A phenylalanine on a β-strand, in the company of glycines and aliphatic side chains, marks the site addressed here on 50S ribosomal protein L27 from an unclassified Spiroplasma. The partner is a three-helix minibinder of 65 residues. All structures and outcomes below are computed, and none rests on a binding measurement.

Target sequence: MRFKLDIQFFATKKGGGSTRNGRESHSKRLGAKLSDGQLAKTGMIIYRQRGTKIHPGNSVGRGGDDTLFSLIKGVVKYERYGKKRTKVSVYKK

Starting binder sequence: DPESEASLRRLRRIVRQLFRHASREENITRETFEEFVDNLQENFGFSDTEKKYAYKLYDEYVAQQ

The two are predicted to dock like this:
């Protein structure tokens, strides 16, 4: 439905305007991108961090830069994780 | 480009997390997977080529179900 990505099966063969070279300028701010109680869609970022300040809970994935993202559509919930730690989960509905 | 290789590895790891979740909880439709990939592209800066690779991984995952 969205764009079927068959734009350049030549793998953007170096000539194609690689538009993702904005890595030197990442998001202005670490921290929560979705708050407790907010609705998340699949693939949306929940929390940007360096290291694991917030742990991935139910239905939450972790990227290589420790960014947490939702695996489903659901409601974000920040929860206790042990005594001093916090995790974030997403629950359907 | 060595960053393209690293980016592809990151994509694969992220997508595998979704497949593992789907196999345990609730199967994922093609439409929902496409939405997931679109949001990944916006948020992590994956290229259209990497998106195409993600669709290949989805087709393989479905074939193994």
């Amino acid at each position: 439905m969205r764009f079927k990505l068959d734009i350049q099966f030549f793998a953007t063969k170096k000539g194609g305007g690689s538009t993702r070279n904005g890595r030197e300028s990442h998001s202005k701010r670490l921290g929560a991108k979705l708050s407790d109680g907010q609705l998340a869609k699949t693939g949306m970022i929940i929390y940007r961090q360096r290291g694991t300040k917030i742990h991935p809970g139910n239905s939450v994935g972790r990227g290589g830069d420790d960014t947490l993202f939702s695996l489903i559509k659901g409601v974000v919930k920040y929860e206790r994780y042990g005594k001093k730690r916090t995790k974030v989960s997403v629950y359907k509905k | 480009d060595p960053e393209s290789e690293a980016s592809l590895r990151r994509l694969r790891r992220i997508v595998r997390q979704l497949f593992r979740h789907a196999s345990r909880e609730e199967n994922i439709t093609r439409e929902t997977f496409e939405e997931f990939v679109d949001n990944l592209q916006e948020n992590f800066g994956f290229s259209d080529t990497e998106k195409k690779y993600a669709y290949k991984l989805y087709d393989e995952y479905v074939a193994q179900q």

In the starting complex, that residue, target Phe69, meets binder Ile14, Phe36 and Phe44. Binder helix 1 also reaches target Ser59, Arg62 and Leu71, while helix 2 lies along the target loop from Thr42 to Ile45. Binder Glu3 and Glu26 form salt bridges with target Arg23 and Lys92, respectively. Each design makes one replacement in the current lead, the best binder so far, and is compared with it.

## Design 1: His21Glu

Binder His21, in helix 1, hydrogen-bonds to target Ser59 and rests against Ser59 and Leu71. After His21Glu, the binder is predicted to lose affinity relative to the starting sequence, which remains the current lead. Glutamate keeps these interactions and also reaches target Ile72, so the contacts alone do not explain the loss. A negative charge may be costly beside these nonpolar side chains.

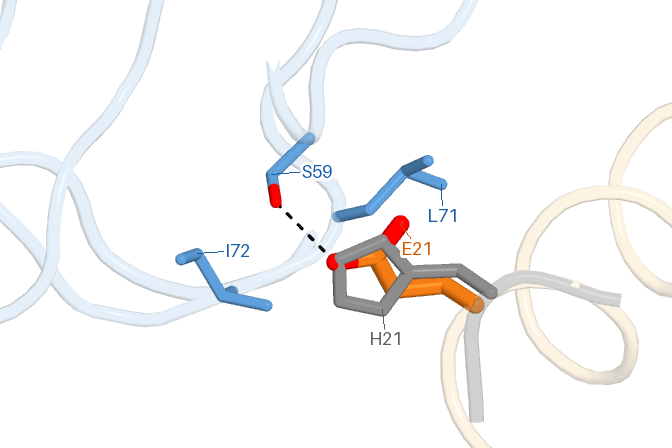
His21Glu, with the old side chain in gray, the new one in orange, and target Ser59, Leu71 and Ile72 in blue. Here and below, any dashes link polar atoms that lie close in one sampled model; a bond that most other predictions lack is treated as absent in the text.

## Design 2: Leu57Met

Binder Leu57 lies in helix 3 and has no persistent contact with the target. With Leu57Met in place, modelled binding stays about level, and the current lead is unchanged. Methionine likewise finds no partner, which probably makes this exchange of nonpolar residues immaterial to the interface.

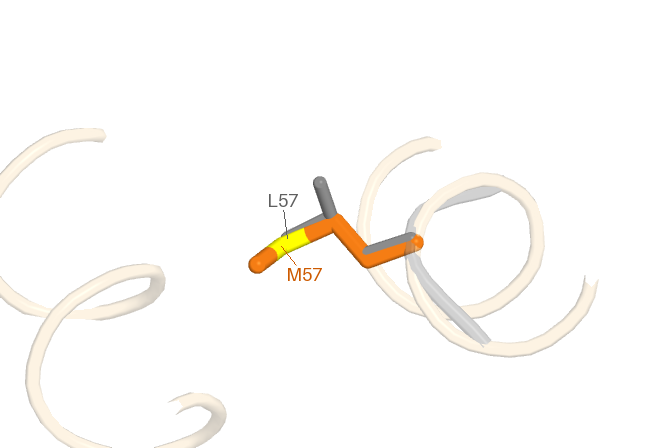
Leu57Met, with the old binder superposed on the new pose and no target residue near enough to draw.

## Design 3: Phe36Leu

In helix 2, binder Phe36 sits against target Thr42, Gly43 and Phe69. The model indicates that Phe36Leu likely diminishes binding greatly, so phenylalanine stays. Leucine still meets Thr42 and Gly43 but misses Phe69, and the pose shifts. Binder Glu35 separates from target Thr42, binder Phe44 leaves Phe69, and binder Asn43 loses its hydrogen bond to Gly43. The aromatic ring appears to bridge the target's loop and strand in a way that the smaller side chain cannot.

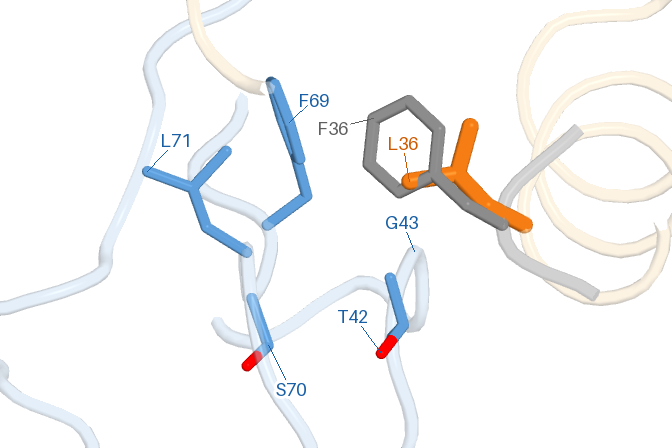
Phe36Leu beside target Thr42, Gly43, Phe69, Ser70 and Leu71.

## Design 4: Asn43Ala

Binder Asn43, late in helix 2, hydrogen-bonds to the backbone of target Gly43, touches Ile45, and bonds through its own backbone to Arg48. After Asn43Ala, the binder shows a predicted gain in affinity, and this design becomes the current lead. The pose shifts, with alanine retaining the Ile45 and Arg48 interactions but giving up the bond to Gly43. A small, helix-favoring nonpolar residue may suit Ile45 better than an amide, whose hydrogen bond may not repay the cost of shedding water.

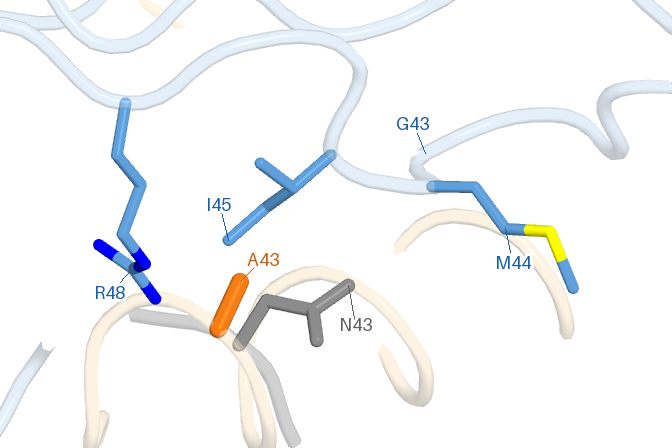
Asn43Ala with target Gly43, Met44, Ile45 and Arg48.

## Design 5: Phe36Gln

Phe36Gln puts a flexible amide in place of the helix 2 ring that spans target Thr42, Gly43 and Phe69. With it in place, predicted binding falls sharply, and the replacement is dropped. Glutamine touches only Thr42. In the shifted pose, binder Gln17 gains target Gly61 and Phe69, and binder Leu40 gains Gly43, but binder Glu26 and Glu35 disengage from target Lys92 and Thr42, respectively. As with leucine, the missing link from this position to Phe69 is a likely cause.

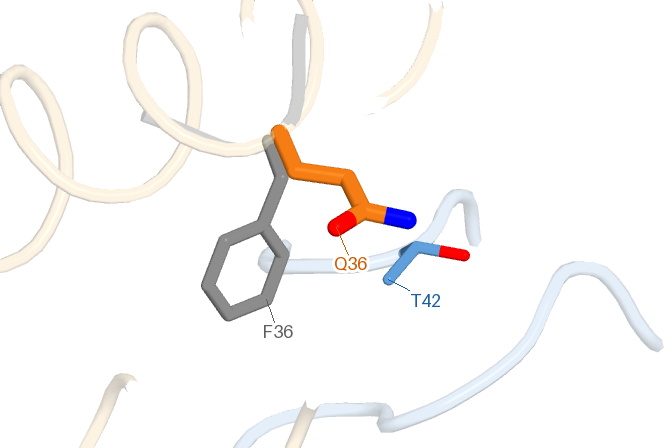
Phe36Gln and target Thr42, with the old binder superposed on the new pose.

## Design 6: Ser47Tyr

Binder Ser47 occupies the loop after helix 2 and makes no lasting target contact. According to the model, Ser47Tyr likely has little effect on binding, and serine is kept. Tyrosine also fails to settle against the target, suggesting that added aromatic surface is of little use without a partner.

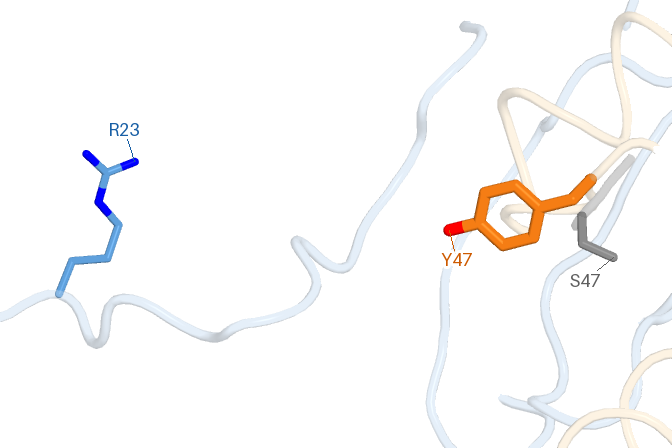
Ser47Tyr with target Arg23.

## Design 7: Asn39Gly

In the current lead, Asn39 of helix 2 hydrogen-bonds to the backbone of target Thr42 and lies against Gly43 and Met44. After Asn39Gly, the binder is expected to lose affinity, so asparagine stays. Glycine merely grazes Gly43, and binder Glu35 loses Thr42, although binder Phe36 gains target Leu71. Removal of the hydrogen bond and packing probably accounts for the result, and glycine may also loosen the helix.

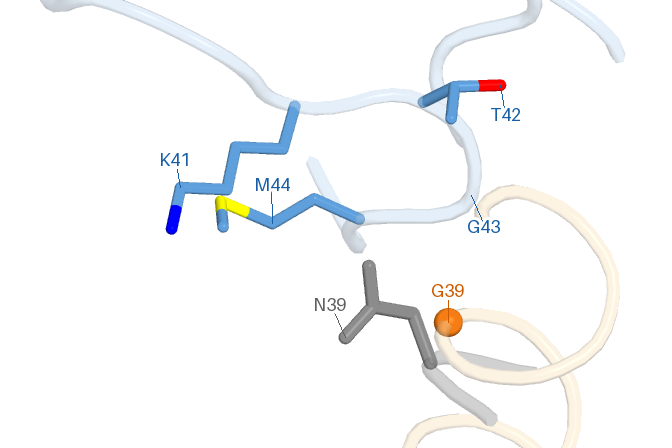
Asn39Gly opposite target Lys41, Thr42, Gly43 and Met44.

## Design 8: Glu35Asp

Binder Glu35, in helix 2, leans on target Thr42. With Glu35Asp in place, computed binding falls, and the current lead stands. Aspartate has the same charge but is one methylene shorter and scarcely reaches Thr42. Length therefore seems to matter here, though the lower helix propensity of aspartate could contribute.

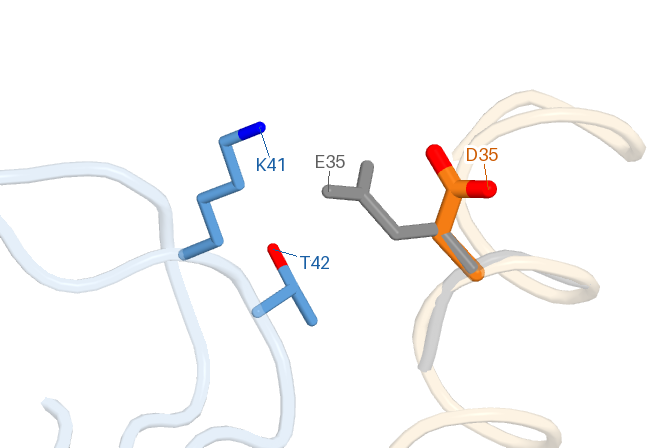
Glu35Asp near target Lys41 and Thr42.

## Design 9: Glu42Asp

Binder Glu42 also belongs to helix 2 but has no regular partner on the target. The model suggests that Glu42Asp likely leaves binding about the same, and it is not carried forward. Aspartate stays unengaged too. The shortening that is costly at position 35 appears harmless where no contact depends on it.

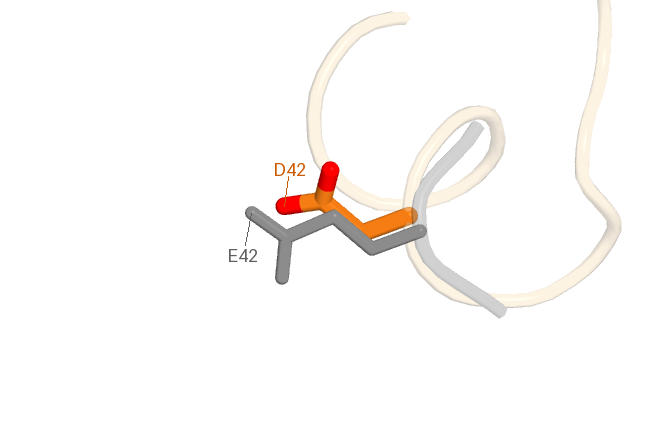
Glu42Asp, with no target residue close enough to show.

## Design 10: Leu40Trp

Binder Leu40, in helix 2, only brushes target Gly43 and Phe69. After Leu40Trp, the binder shows a large predicted loss in affinity, and leucine is retained. Tryptophan presses against target Gly43, Ile45 and Phe69 and hydrogen-bonds to the Gly43 backbone, while binder Thr32 gains target Thr42. However, binder Ala43 loses its backbone bond to target Arg48, and binder Phe44 trades Phe69 for Arg48. The bulky indole seems to win its contacts by disturbing more valuable ones nearby.

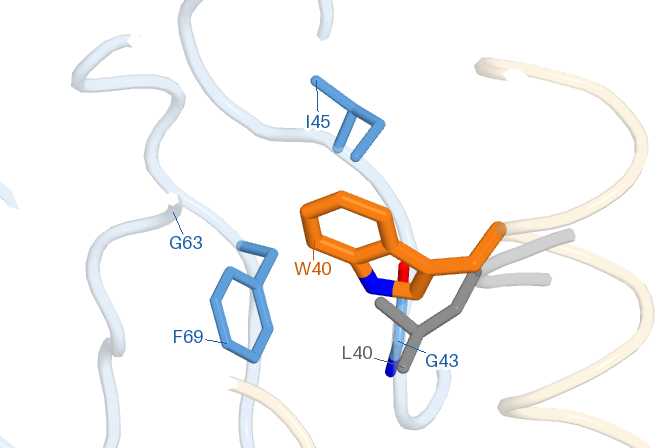
Leu40Trp among target Gly43, Ile45, Gly63 and Phe69.

## Design 11: Asn39Gln

Asn39Gln lengthens the helix 2 amide that bonds to the backbone of target Thr42 and contacts Gly43 and Met44. With this replacement, modelled binding falls, and the current lead is kept. Glutamine preserves the packing but lacks the hydrogen bond, and target Thr42 now meets binder Thr32 instead of Glu35. Both glycine and glutamine forfeit that bond, which suggests that asparagine has the particular reach it requires.

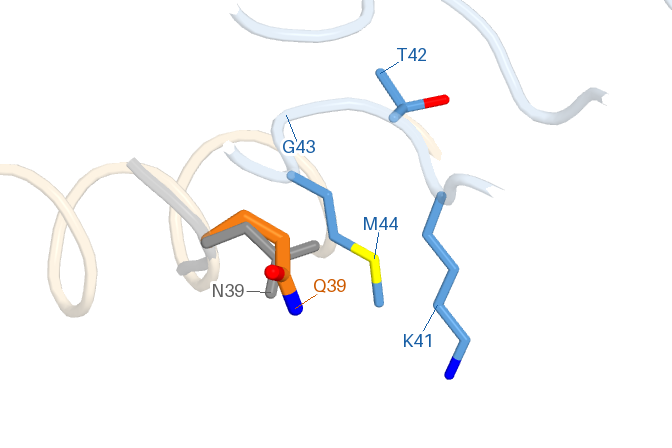
Asn39Gln alongside target Lys41, Thr42, Gly43 and Met44.

## Design 12: His21Ala

His21Ala removes the helix 1 imidazole that engages target Ser59 and Leu71. By the model's account, this likely diminishes binding, so histidine stays. Alanine keeps Leu71 but loses both the hydrogen bond and the packing with Ser59; elsewhere, binder Glu35 gains target Lys41. Taken with His21Glu, the result suggests that the position favors a residue that can reach Ser59 without bringing a negative charge next to Leu71.

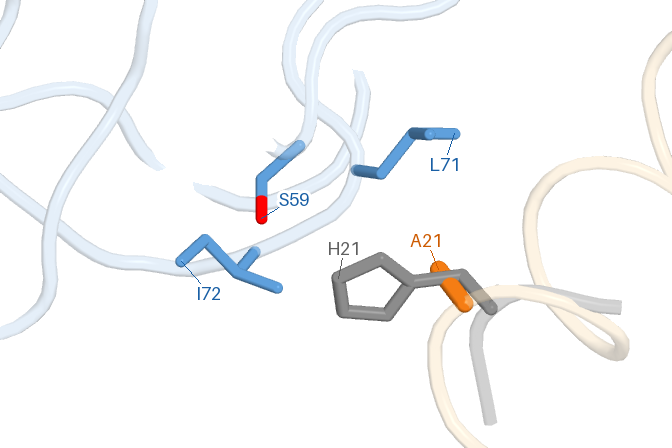
His21Ala with target Ser59, Leu71 and Ile72.

## Design 13: Ile14Met

Binder Ile14, in helix 1, rests on target Phe69. After Ile14Met, the binder is predicted to gain affinity, making Ile14Met+Asn43Ala the current lead. Methionine holds Phe69 and extends to target Gly63, while binder Glu35 picks up target Lys41. The longer, unbranched chain probably fits over the surface that glycine leaves open. The Lys41 contact also appears with His21Ala, so it does not by itself signal improvement.

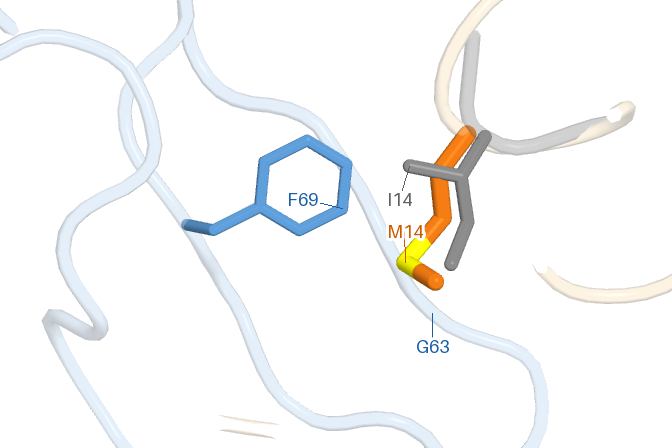
Ile14Met next to target Gly63 and Phe69.

## Design 14: Glu25Gln

Binder Glu25, in the loop after helix 1, forms no stable target contact. With Glu25Gln in place, predicted binding stays roughly level, and the replacement is not adopted. Glutamine is equally unattached, so this charge appears dispensable for the interface despite lying next to the salt-bridging binder Glu26.

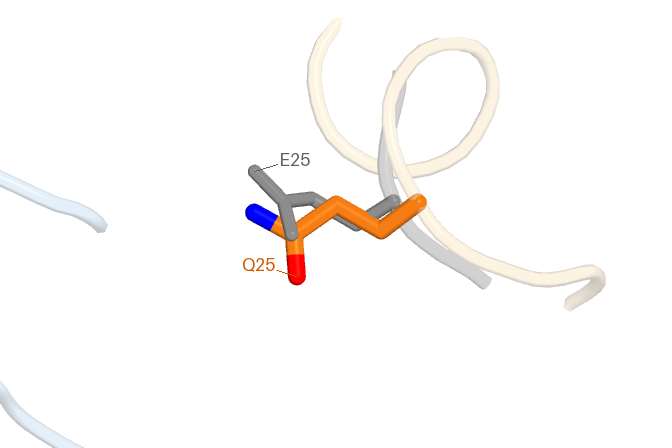
Glu25Gln, with the old binder overlaid on the new pose and no target residue within drawing range.

## Design 15: Gln41Lys

Binder Gln41 sits in helix 2 without consistently touching the target. The computation indicates that Gln41Lys likely has no appreciable effect on binding, and glutamine remains. Lysine acquires no contact either, so its charge is presumably accommodated by solvent.

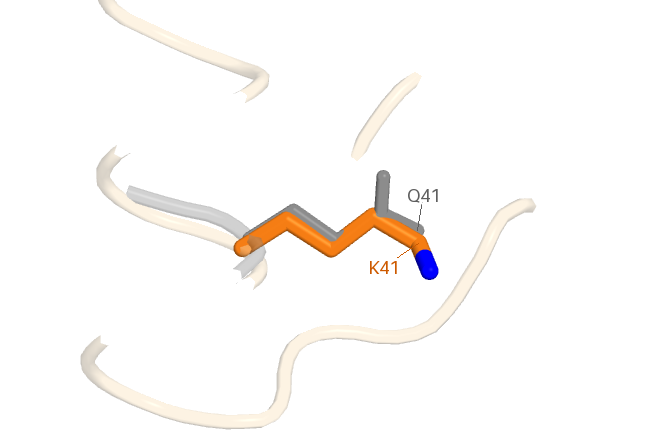
Gln41Lys, with no target residue near enough to appear.

## Design 16: Thr32Val

Binder Thr32, early in helix 2, makes only glancing contact with target Thr42. After Thr32Val, predicted affinity is about on a par with that of the current lead, which is retained. Valine is similar in size and touches Thr42 just as lightly, probably too little for the exchange of hydroxyl for methyl to matter.

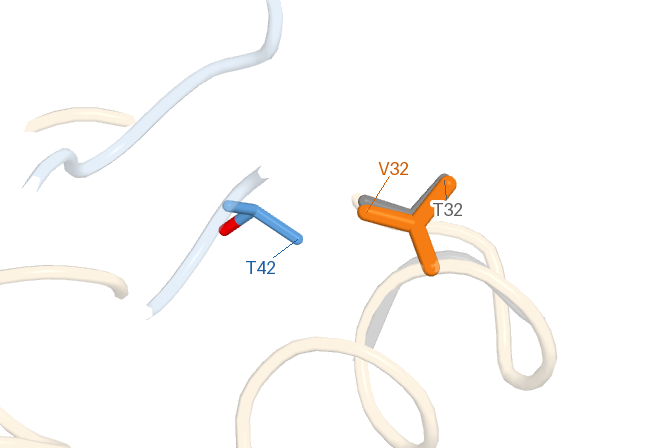
Thr32Val near target Thr42.

## Design 17: Ile28Leu

Binder Ile28, in the loop between helices 1 and 2, has no sustained target contact. With Ile28Leu in place, computed binding is essentially level, and isoleucine stays. Leucine also remains off the target, so the altered branching apparently does not affect the interface.

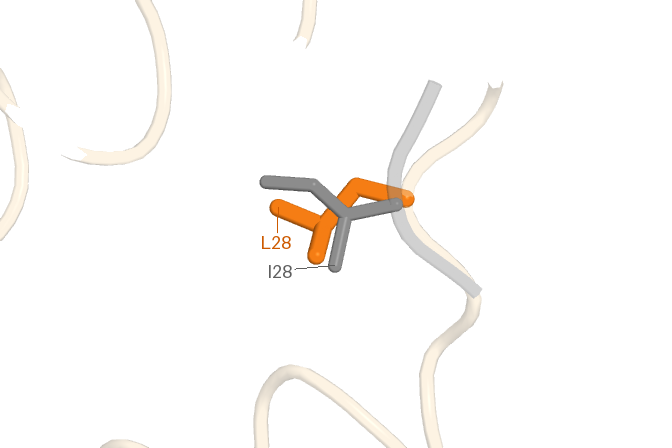
Ile28Leu, with no target residue close enough to include.

## Final binder and preferences of the site

The best design overall is Ile14Met+Asn43Ala. It is predicted to bind better than the starting binder, and its interface is modelled with confidence.

Final binder sequence: DPESEASLRRLRRMVRQLFRHASREENITRETFEEFVDNLQEAFGFSDTEKKYAYKLYDEYVAQQ

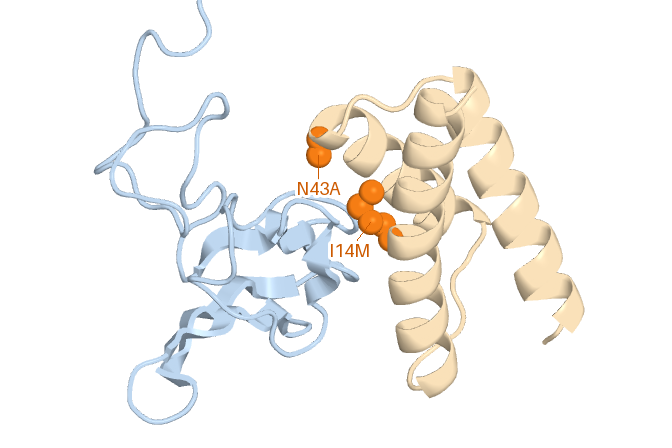
The final complex, with the target in pale blue, the binder in pale orange, and the side chains changed by Ile14Met+Asn43Ala as orange spheres.

The predictions favor closely fitted nonpolar cover for target Phe69: an aromatic ring at binder position 36, a flexible methionine at 14 that also reaches target Gly63, and leucine rather than tryptophan at 40. Along the target loop, they favor the length of glutamate at binder position 35, asparagine at 39 for its bond to the Thr42 backbone, and a small alanine at 43 against Ile45. Histidine is preferred at binder position 21, against target Ser59 and Leu71. Binder Gln17, Leu18, Glu26 and Phe44 complete the interface with target Arg62, Leu71, Lys92 and Thr67, respectively, although their preferences are untested.

The largest predicted penalties come from removing the ring at binder position 36 or crowding position 40. Shortening Glu35, resizing Asn39, and truncating or negatively charging position 21 are also disfavored, whereas the replacements tried at 25, 28, 32, 41, 42, 47 and 57 make little difference. In these models, a side chain that fits its place and preserves its neighbors' interactions appears to be worth more than one that simply adds contacts.